Fitting a nanobody to a Drosophila DPF motif protein

The site on Cysteine-rich DPF motif domain-containing protein 1, from Drosophila melanogaster, posed a mixed chemical problem. Aromatic and aliphatic side chains lay beside acidic groups and exposed backbone, so a binder had to cover greasy surface without leaving polar atoms stripped of water and unpaired. All structures here were computed, and every statement about binding is a prediction from those models, not a measurement.

Target sequence: MDPDDDLVLENEAEEIERLQLPEELKKPIDPEEEDERVARIEFNCSGCEMHEMVHYFGRKPPFALGVIYPEDNYVMRDPFQPPPPRWQSKPEYYIAMGTKCSICSKTVCKDPGCSFYYTASFCLPCGKEELKNWPPEAQARIRKQMSVSQGRQT

Starting nanobody: QLQLVESGGGLVQPGGSLRLSCEASGSVSSILIMAWYRQAPGKQRELVAWITSGGEAIYADSVKGRFTISRDNAKNTVYLQMNSLRPEDTAIYYCAAKAEGRSSGGGHWGKGTPVTVSS

Predicted complex (target, then binder):
């Protein structure tokens, strides 16, 4: 006897009915569209232990209309809500998780302890070597960022 | 498991301010995203703001310029400073969080804190 299955099924059916979902949401979705909504791209930050599945890697995520990144980004769709139906004009929310270092191509998240940006993204080791070539103001900003990041590590 | 506890909701006059807090606790090593959502009676739950562990934030258009999200990673706490409150901001405000790692589910949700903006 499994009372949990009965209770869960009833609550889910009532929630769906109360939302009054349109018929388009009940129809089979184009397989290519379903692939876009499944997080299949592995994102592993080389500067920390961040590890996630994301939906897109590139400059122009199809679910983020009007967005063109200056570099390829690992982009995650809203992890808290399903995407809006295509017939609604509601914005779809997303988060750029990280990118590849412009020098070594290692994957890094946007945490200031893992990467920084100056005209391009760099992991900290590569950025330390590139600092010498930057204007003094940029060097000072990045050295300050590195100092704060080192103080946060335990 | 990850547990989220909101606080700071209440009754406030239009034009007033409130600061919401949400503390995350449990056996997770780091929290990737913390967020605030809200749900008014008879409406769908909607995004208010997200913030990543690196401090990058995204706001719904309806709250830009009035609300500010921030987080304290050492305390696993997210805040929502709400200024220039309007009656339309009346809702239950929910904290949400996604822990780092391969996840079989979406995020975790708090139980919500009610905010009422009325004279």
């Amino acid at each position: 006897m499994d009372p949990d299955d009965d209770l869960v099924l009833e609550n889910e059916a009532e929630e769906i009915e109360r939302l009054q979902l349109p018929e388009e949401l009940k129809k089979p979705i184009d397989p290519e569209e379903e692939d876009e909504r499944v997080a299949r791209i592995e994102f592993n930050c080389s500067g920390c232990e961040m590890h996630e599945m994301v939906h897109y890697f590139g400059r122009k995520p199809p679910f983020a209309l009007g967005v063109i990144y200056p570099e390829d980004n690992y982009v995650m769709r809203d992890p808290f809500q399903p995407p809006p139906p295509r017939w609604q004009s509601k914005p779809e929310y997303y988060i750029a998780m990280g990118t590849k270092c412009s020098i070594c191509s290692k994957t890094v998240c946007k945490d200031p302890g893992c990467s920084f940006y100056y005209t391009a993204s760099f992991c900290l080791p590569c950025g330390k070597e590139e600092l010498k070539n930057w204007p003094p103001e940029a060097q000072a900003r990045i050295r300050k960022q590195m100092s704060v990041s080192q103080g946060r590590q335990t | 498991q990850l547990q989220l506890v909101e606080s700071g909701g209440g009754l406030v006059q239009p034009g007033g301010s409130l600061r919401l807090s949400c503390e995350a606790s449990g056996s997770v090593s780091s929290i990737l995203i913390m967020a605030w959502y809200r749900q008014a009676p008879g409406k769908q739950r909607e995004l208010v703001a997200w913030i990543t562990s690196g401090g990058e934030a995204i706001y719904a258009d309806s709250v830009k310029g009035r609300f500010t999200i921030s987080r304290d990673n050492a305390k696993n706490t997210v805040y929502l400073q709400m200024n220039s409150l309007r009656p339309e901001d009346t809702a239950i405000y929910y904290c949400a969080a996604k822990a780092e790692g391969r996840s079989s589910g979406g995020g975790h949700w708090g139980k919500g804190t009610p905010v009422t903006v009325s004279s």

Residues are numbered sequentially along each chain, not by an antibody scheme. Initially, the binder's Ile33, Tyr37, Trp50, Ala96 and Trp109 surrounded target Phe80. In the binder's third recognition loop, CDR3, Lys98 formed a salt bridge with target Glu52, while residues 100 to 102 ran alongside target His51. Each design was made from the template, meaning the best sequence so far, and compared with it.

Changing serine 53 to leucine in CDR2 and glycine 101 to histidine in CDR3 was predicted to leave binding about the same. Ser53 had only grazed target Met50 and Asp111, whereas the Gly101 backbone had hydrogen-bonded to target His51 and Glu52. The new complex could not be modelled reliably, so the fate of those bonds was unknown. The starting nanobody remained the template.

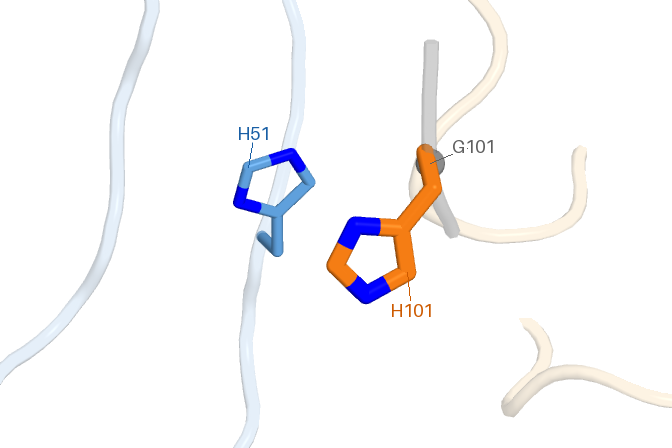
Glycine 101 to histidine near target His51, with the old binder overlaid on the new pose, the old residue gray, the new orange and the target blue. These views use one predicted model apiece and draw its polar contacts as dashes; the text counts only contacts that most of the models share.

Editing glycine 101 to asparagine and arginine 102 to histidine, both in CDR3, was predicted to diminish binding. Arg102 had made a salt bridge with target Glu42 and a hydrogen bond to target His51. A shorter, mostly neutral histidine would probably give up that bridge, but the pose was uncertain and neither edit was tested alone.

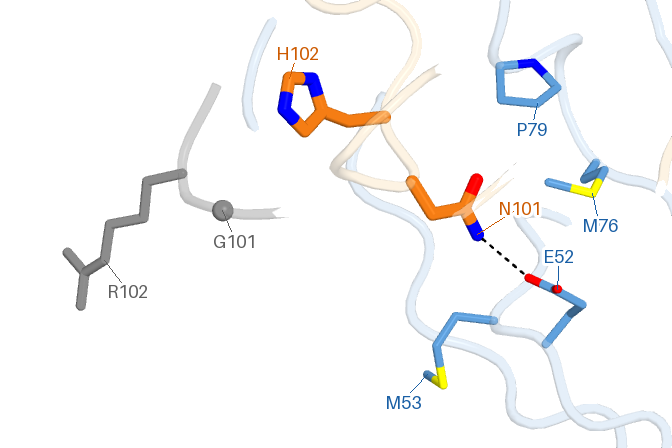
Glycine 101 to asparagine and arginine 102 to histidine, with target Glu52, Met53, Met76 and Pro79.

Diminished binding was also predicted for glutamate 56 to glutamine in CDR2 with alanine 96 to methionine in CDR3. Glu56 had scarcely reached the target, but the binder's Ala96 had rested against target Phe80. Methionine may have crowded that ring, although no dependable structure was available to check this.

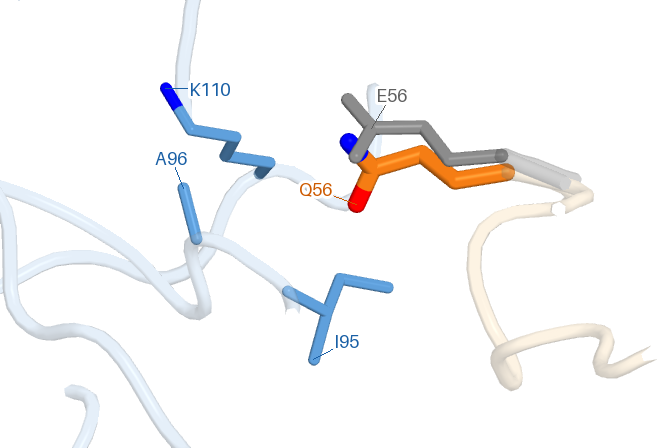
Glutamate 56 to glutamine, with target Ile95, Ala96 and Lys110.

On its own, glutamate 56 to aspartate made little difference to predicted binding. The shorter acid still just brushed target Lys110. The pose shifted, adding framework contacts with target Glu10, Arg18 and Leu19 while binder Leu32 and Lys98 lost some packing. These changes may have offset each other, and the edit was not kept.

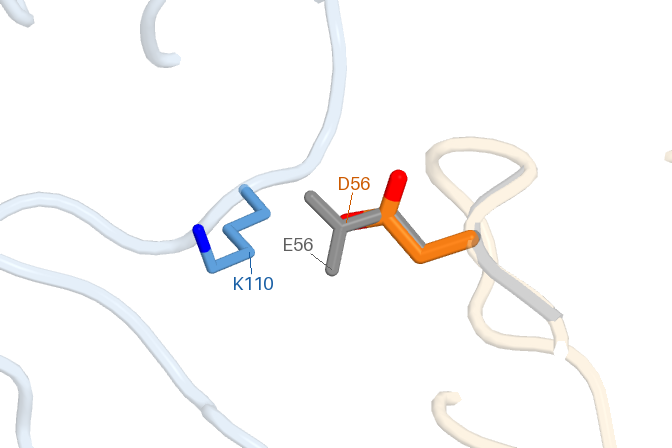
Glutamate 56 to aspartate beside target Lys110.

A CDR2 design combining tryptophan 50 to tyrosine with isoleucine 58 to valine was predicted to diminish binding. Trp50 had spanned target Asp78 to Phe80 and Tyr93 to Ile95, and Ile58 had leaned on target Tyr93. Shrinking both might have thinned the cover over this patch, but the new arrangement was too uncertain to tell.

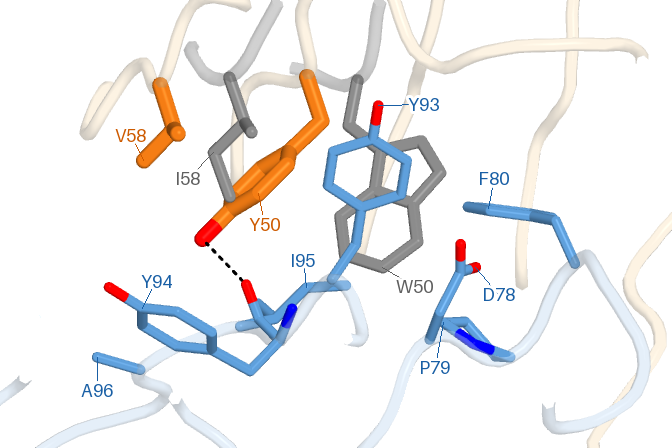
Tryptophan 50 to tyrosine and isoleucine 58 to valine, with target Asp78 to Phe80 and Tyr93 to Ala96.

Changing leucine 32 to asparagine in CDR1 and glutamate 100 to arginine in CDR3 was predicted to boost binding. Leu32 had lain against target Met50, Glu52, Met76 and Met97. Asn32 kept the first two contacts and added hydrogen bonds to target Glu52 and the backbone of target His51, pairing polar atoms that leucine could not. Glu100 had bonded to the target backbone at Met50 and His51, whereas Arg100 reached target Glu49 through a salt bridge and a bond to its backbone. Removing a negative charge near the target's acids may also have helped, though this design could not divide the credit. Both edits entered the template.

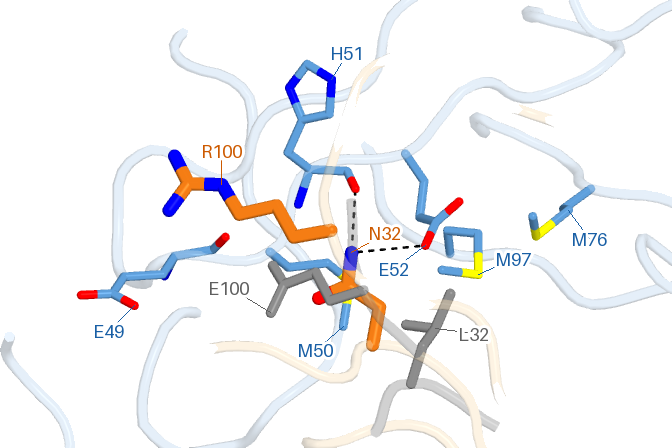
Leucine 32 to asparagine and glutamate 100 to arginine, with target Glu49 to Glu52, Met76 and Met97.

Serine 30 to arginine, in CDR1, left predicted binding essentially level. Serine had hardly met target Glu49, while arginine formed a salt bridge with it and bonded to its backbone. However, binder Trp109 lost contact with target Phe80, and binder Arg102 came near the like charge of target Arg40. A second partner for Glu49 apparently offered no net benefit, and the template stood.

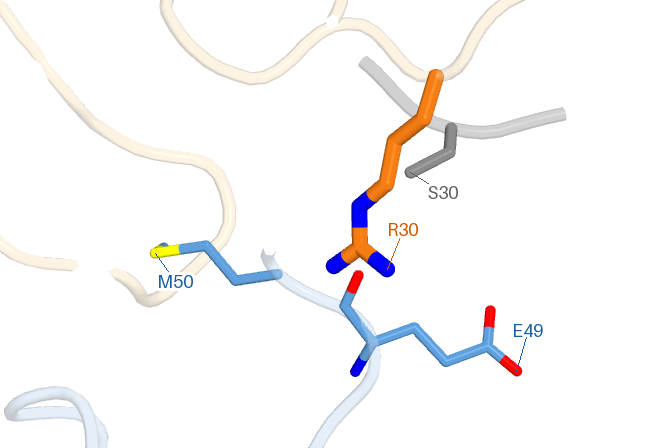
Serine 30 to arginine, with target Glu49 and Met50.

Predicted binding also held steady with glycine 106 to arginine in CDR3. Glycine had skimmed target Pro79 and Phe80, and arginine lay along target Gln81 and Pro82, bonding to the Gln81 backbone. The cost of ordering and dehydrating a long charged side chain may have cancelled that gain. Glycine stayed.

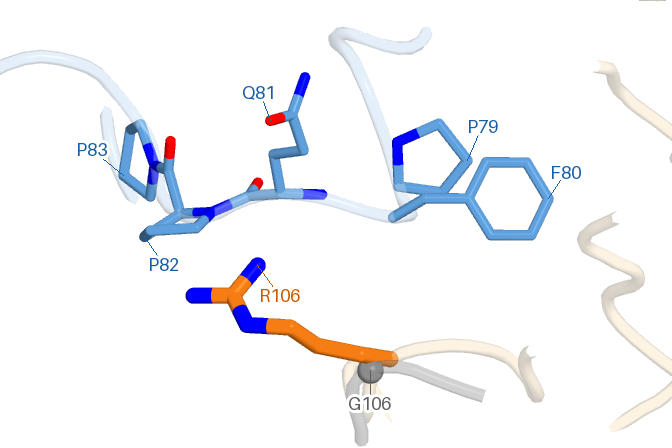
Glycine 106 to arginine beside target Pro79 to Pro83.

Together, asparagine 32 to isoleucine and lysine 98 to phenylalanine were predicted to diminish binding sharply. Both original residues had engaged target Glu52, one by a hydrogen bond and the other by a salt bridge. No trustworthy pose emerged, but neither replacement side chain could supply those interactions, so the acid plausibly lost its partners.

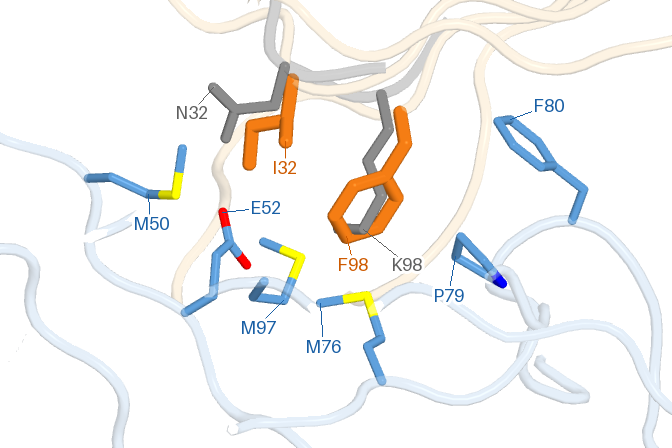
Asparagine 32 to isoleucine and lysine 98 to phenylalanine, with target Met50, Glu52, Met76, Pro79, Phe80 and Met97.

The single edit of lysine 98 to tryptophan was predicted to diminish binding. Tryptophan preserved packing against target Glu52, Pro79 and Phe80 and added target Met76, but the salt bridge vanished, as did the hydrogen bonds of binder Asn32. Lysine seemed suited to this spot because its hydrocarbon stem could lie on the rings while its charged tip met the acid.

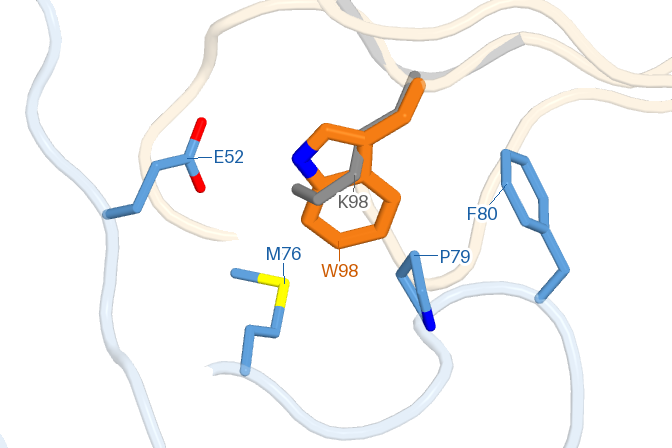
Lysine 98 to tryptophan among target Glu52, Met76, Pro79 and Phe80.

Pairing asparagine 32 to isoleucine with lysine 98 to leucine diminished predicted binding. In a shifted pose, Ile32 touched target Met50 and Leu98 touched target Pro79 and Phe80, but neither contacted target Glu52. Nonpolar packing again appeared a poor substitute for the polar links.

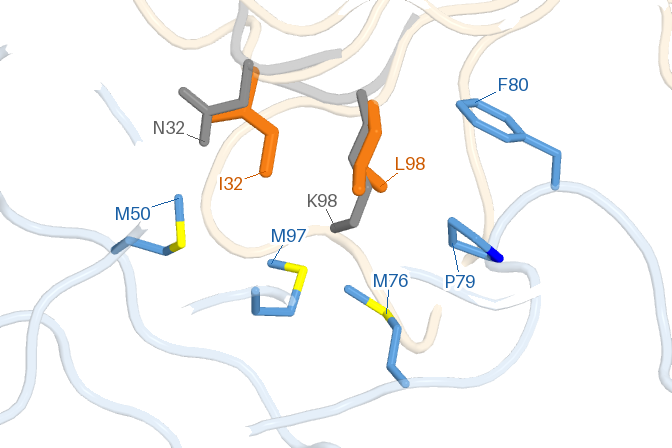
Asparagine 32 to isoleucine and lysine 98 to leucine, with target Met50, Met76, Pro79, Phe80 and Met97.

Isoleucine 58 to methionine with lysine 98 to asparagine was predicted to diminish binding greatly. In the template, Ile58 had sat against target Tyr93 and Ile95, and Lys98 had paired with target Glu52. Asparagine, though polar, lacked lysine's charge and reach. That was a possible cause, but the second edit and an unresolved pose prevented a firm assignment.

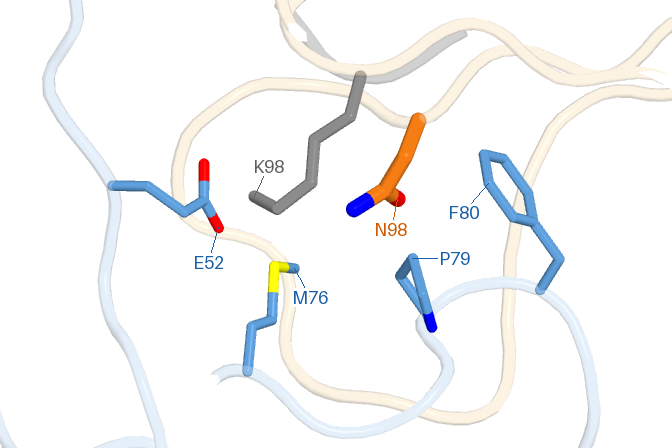
Lysine 98 to asparagine, with target Glu52, Met76, Pro79 and Phe80.

Editing arginine 100 to glutamine in CDR3 was predicted to boost binding. The salt bridge and backbone bond to target Glu49 disappeared, and Gln100 instead settled against target His51 and hydrogen-bonded to its backbone. A neutral amide on this strand was apparently worth more than an ion pair with the adjoining loop, perhaps because it cost less to dehydrate. Gln100 joined Asn32 in the template.

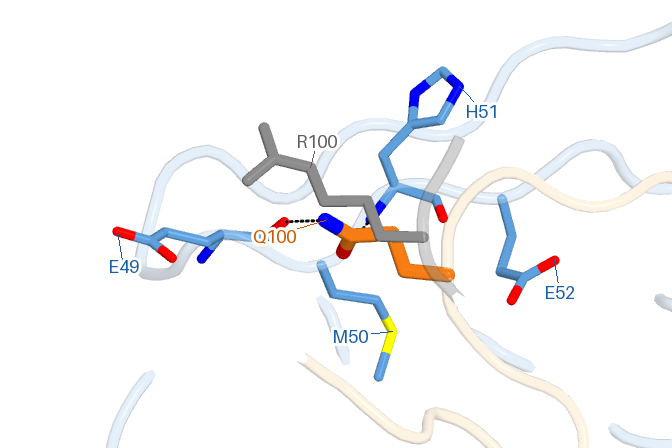
Arginine 100 to glutamine, with target Glu49, Met50, His51 and Glu52.

In CDR2, tryptophan 50 to isoleucine with glycine 54 to aspartate was predicted to diminish binding. Ile50 retained target Asp78 and Ile95 but let go of target Pro79, Tyr93 and Tyr94. Where glycine had made only glancing contact, Asp54 bonded to the backbone of target Lys110 and Asp111, while binder Asn32 lost its bond to target His51. Placing an acid beside Asp111 or sacrificing glycine's flexibility could have hurt, but the edits were not separated.

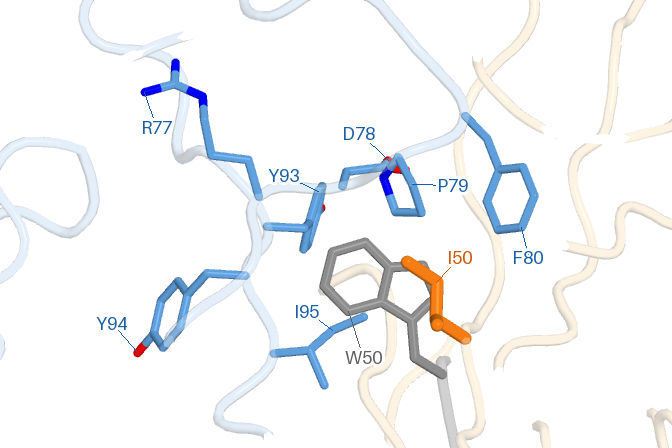
Tryptophan 50 to isoleucine, with target Arg77 to Phe80 and Tyr93 to Ile95.

Lengthening asparagine 32 to glutamine diminished predicted binding. Gln32 touched target Met50 and Glu52 but made neither of asparagine's hydrogen bonds, and binder Gln100 also lost its bond to the target His51 backbone. The amide evidently needed the right reach, and one extra methylene seemed enough to misplace it.

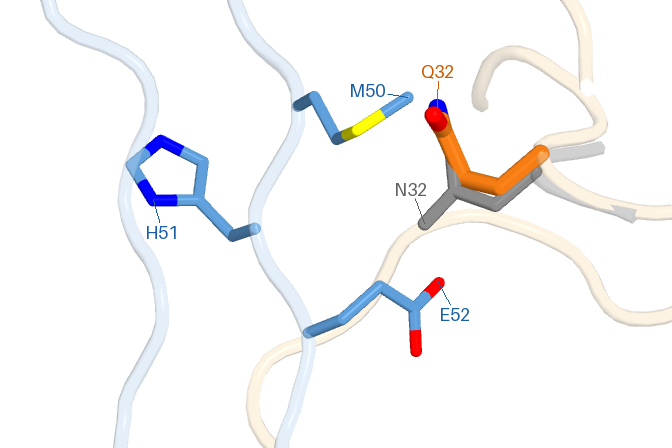
Asparagine 32 to glutamine, with target Met50, His51 and Glu52.

With serine 104 to arginine in CDR3, binding was predicted to stay much as it was. Serine had made no lasting contact. Arg104 reached target Ile29, Pro31 and Val38, with hydrogen bonds to target Asp6 and Pro31. These added contacts outside the main site did not explain the flat result, and the edit was dropped.

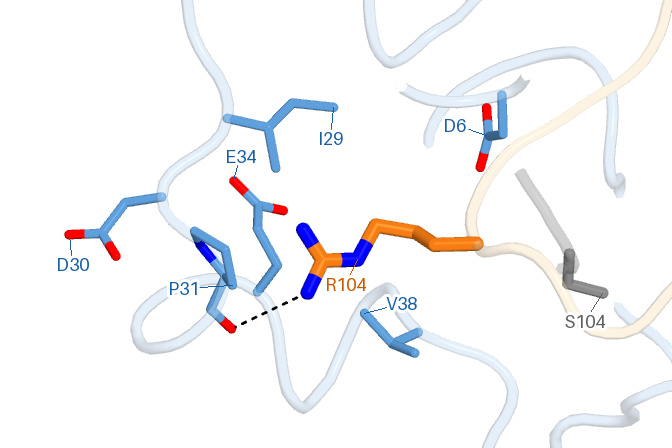
Serine 104 to arginine, with target Asp6, Ile29, Pro31 and Val38.

Taken alone, asparagine 32 to isoleucine was predicted to diminish binding. Isoleucine still touched target Glu52, but its side chain could not hydrogen-bond to that acid or to the target His51 backbone, and binder Gln100 lost its His51 bond too. As with glutamine, the result suggested that Asn32 helped organize a small polar network.

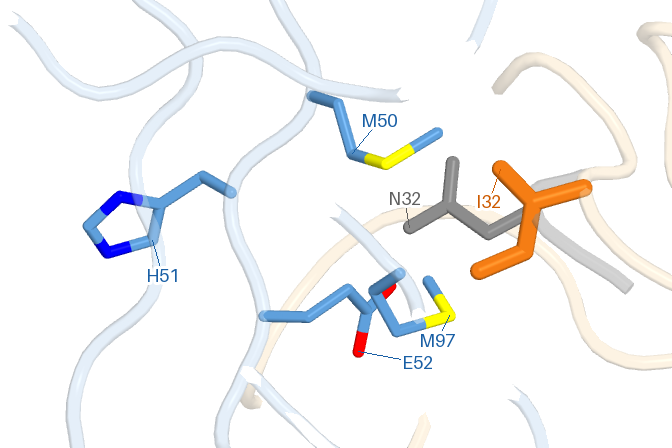
Asparagine 32 to isoleucine, with target Met50, His51, Glu52 and Met97.

Combining tryptophan 50 to isoleucine in CDR2 with alanine 97 to methionine in CDR3 was predicted to boost binding slightly. Of tryptophan's broad footprint, Ile50 kept only target Ile95, and binder Met97, like the alanine before it, only grazed target Phe80. The contacts did not account for the gain, and neither edit could be credited alone. Both were carried forward.

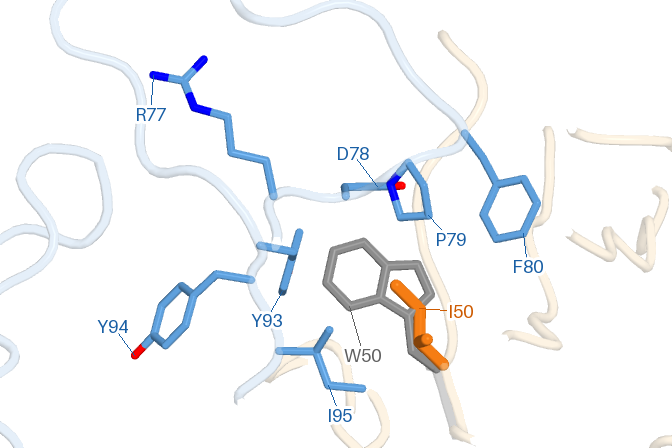
Tryptophan 50 to isoleucine, shown against target Arg77 to Phe80 and Tyr93 to Ile95.

That design was the best overall, differing from the start by leucine 32 to asparagine, tryptophan 50 to isoleucine, alanine 97 to methionine and glutamate 100 to glutamine. Its predicted binding was far better than that of the starting nanobody, with moderate confidence in the modelled interface.

Final nanobody: QLQLVESGGGLVQPGGSLRLSCEASGSVSSINIMAWYRQAPGKQRELVAIITSGGEAIYADSVKGRFTISRDNAKNTVYLQMNSLRPEDTAIYYCAMKAQGRSSGGGHWGKGTPVTVSS

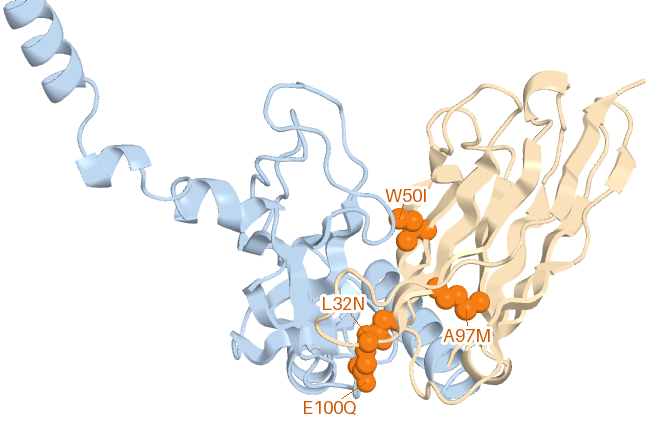
The whole final complex, with the target pale blue, the binder pale orange and side chains that differ from the start as orange spheres.

Overall, the predictions favored precise polar pairing beside a hydrophobic patch. At target His51 and Glu52, they preferred a short amide at binder position 32, lysine at 98 and neutral glutamine at 100. Target Phe80 was enclosed by the binder's aliphatic Ile33, small Ala35 and Ala96, and aromatic Tyr37 and Trp109, with Tyr37 also bonding to target Asp78. Target Tyr93 and Ile95 were covered by binder residues including the nonpolar Leu47, Ile50 and Ile58, and a large ring at 50 was dispensable, at least alongside binder Met97. The predictions argued against lengthening residue 32, making it greasy, or trading the charge at 98 for hydrophobic bulk, and they gave no reward for extra arginines around the rim.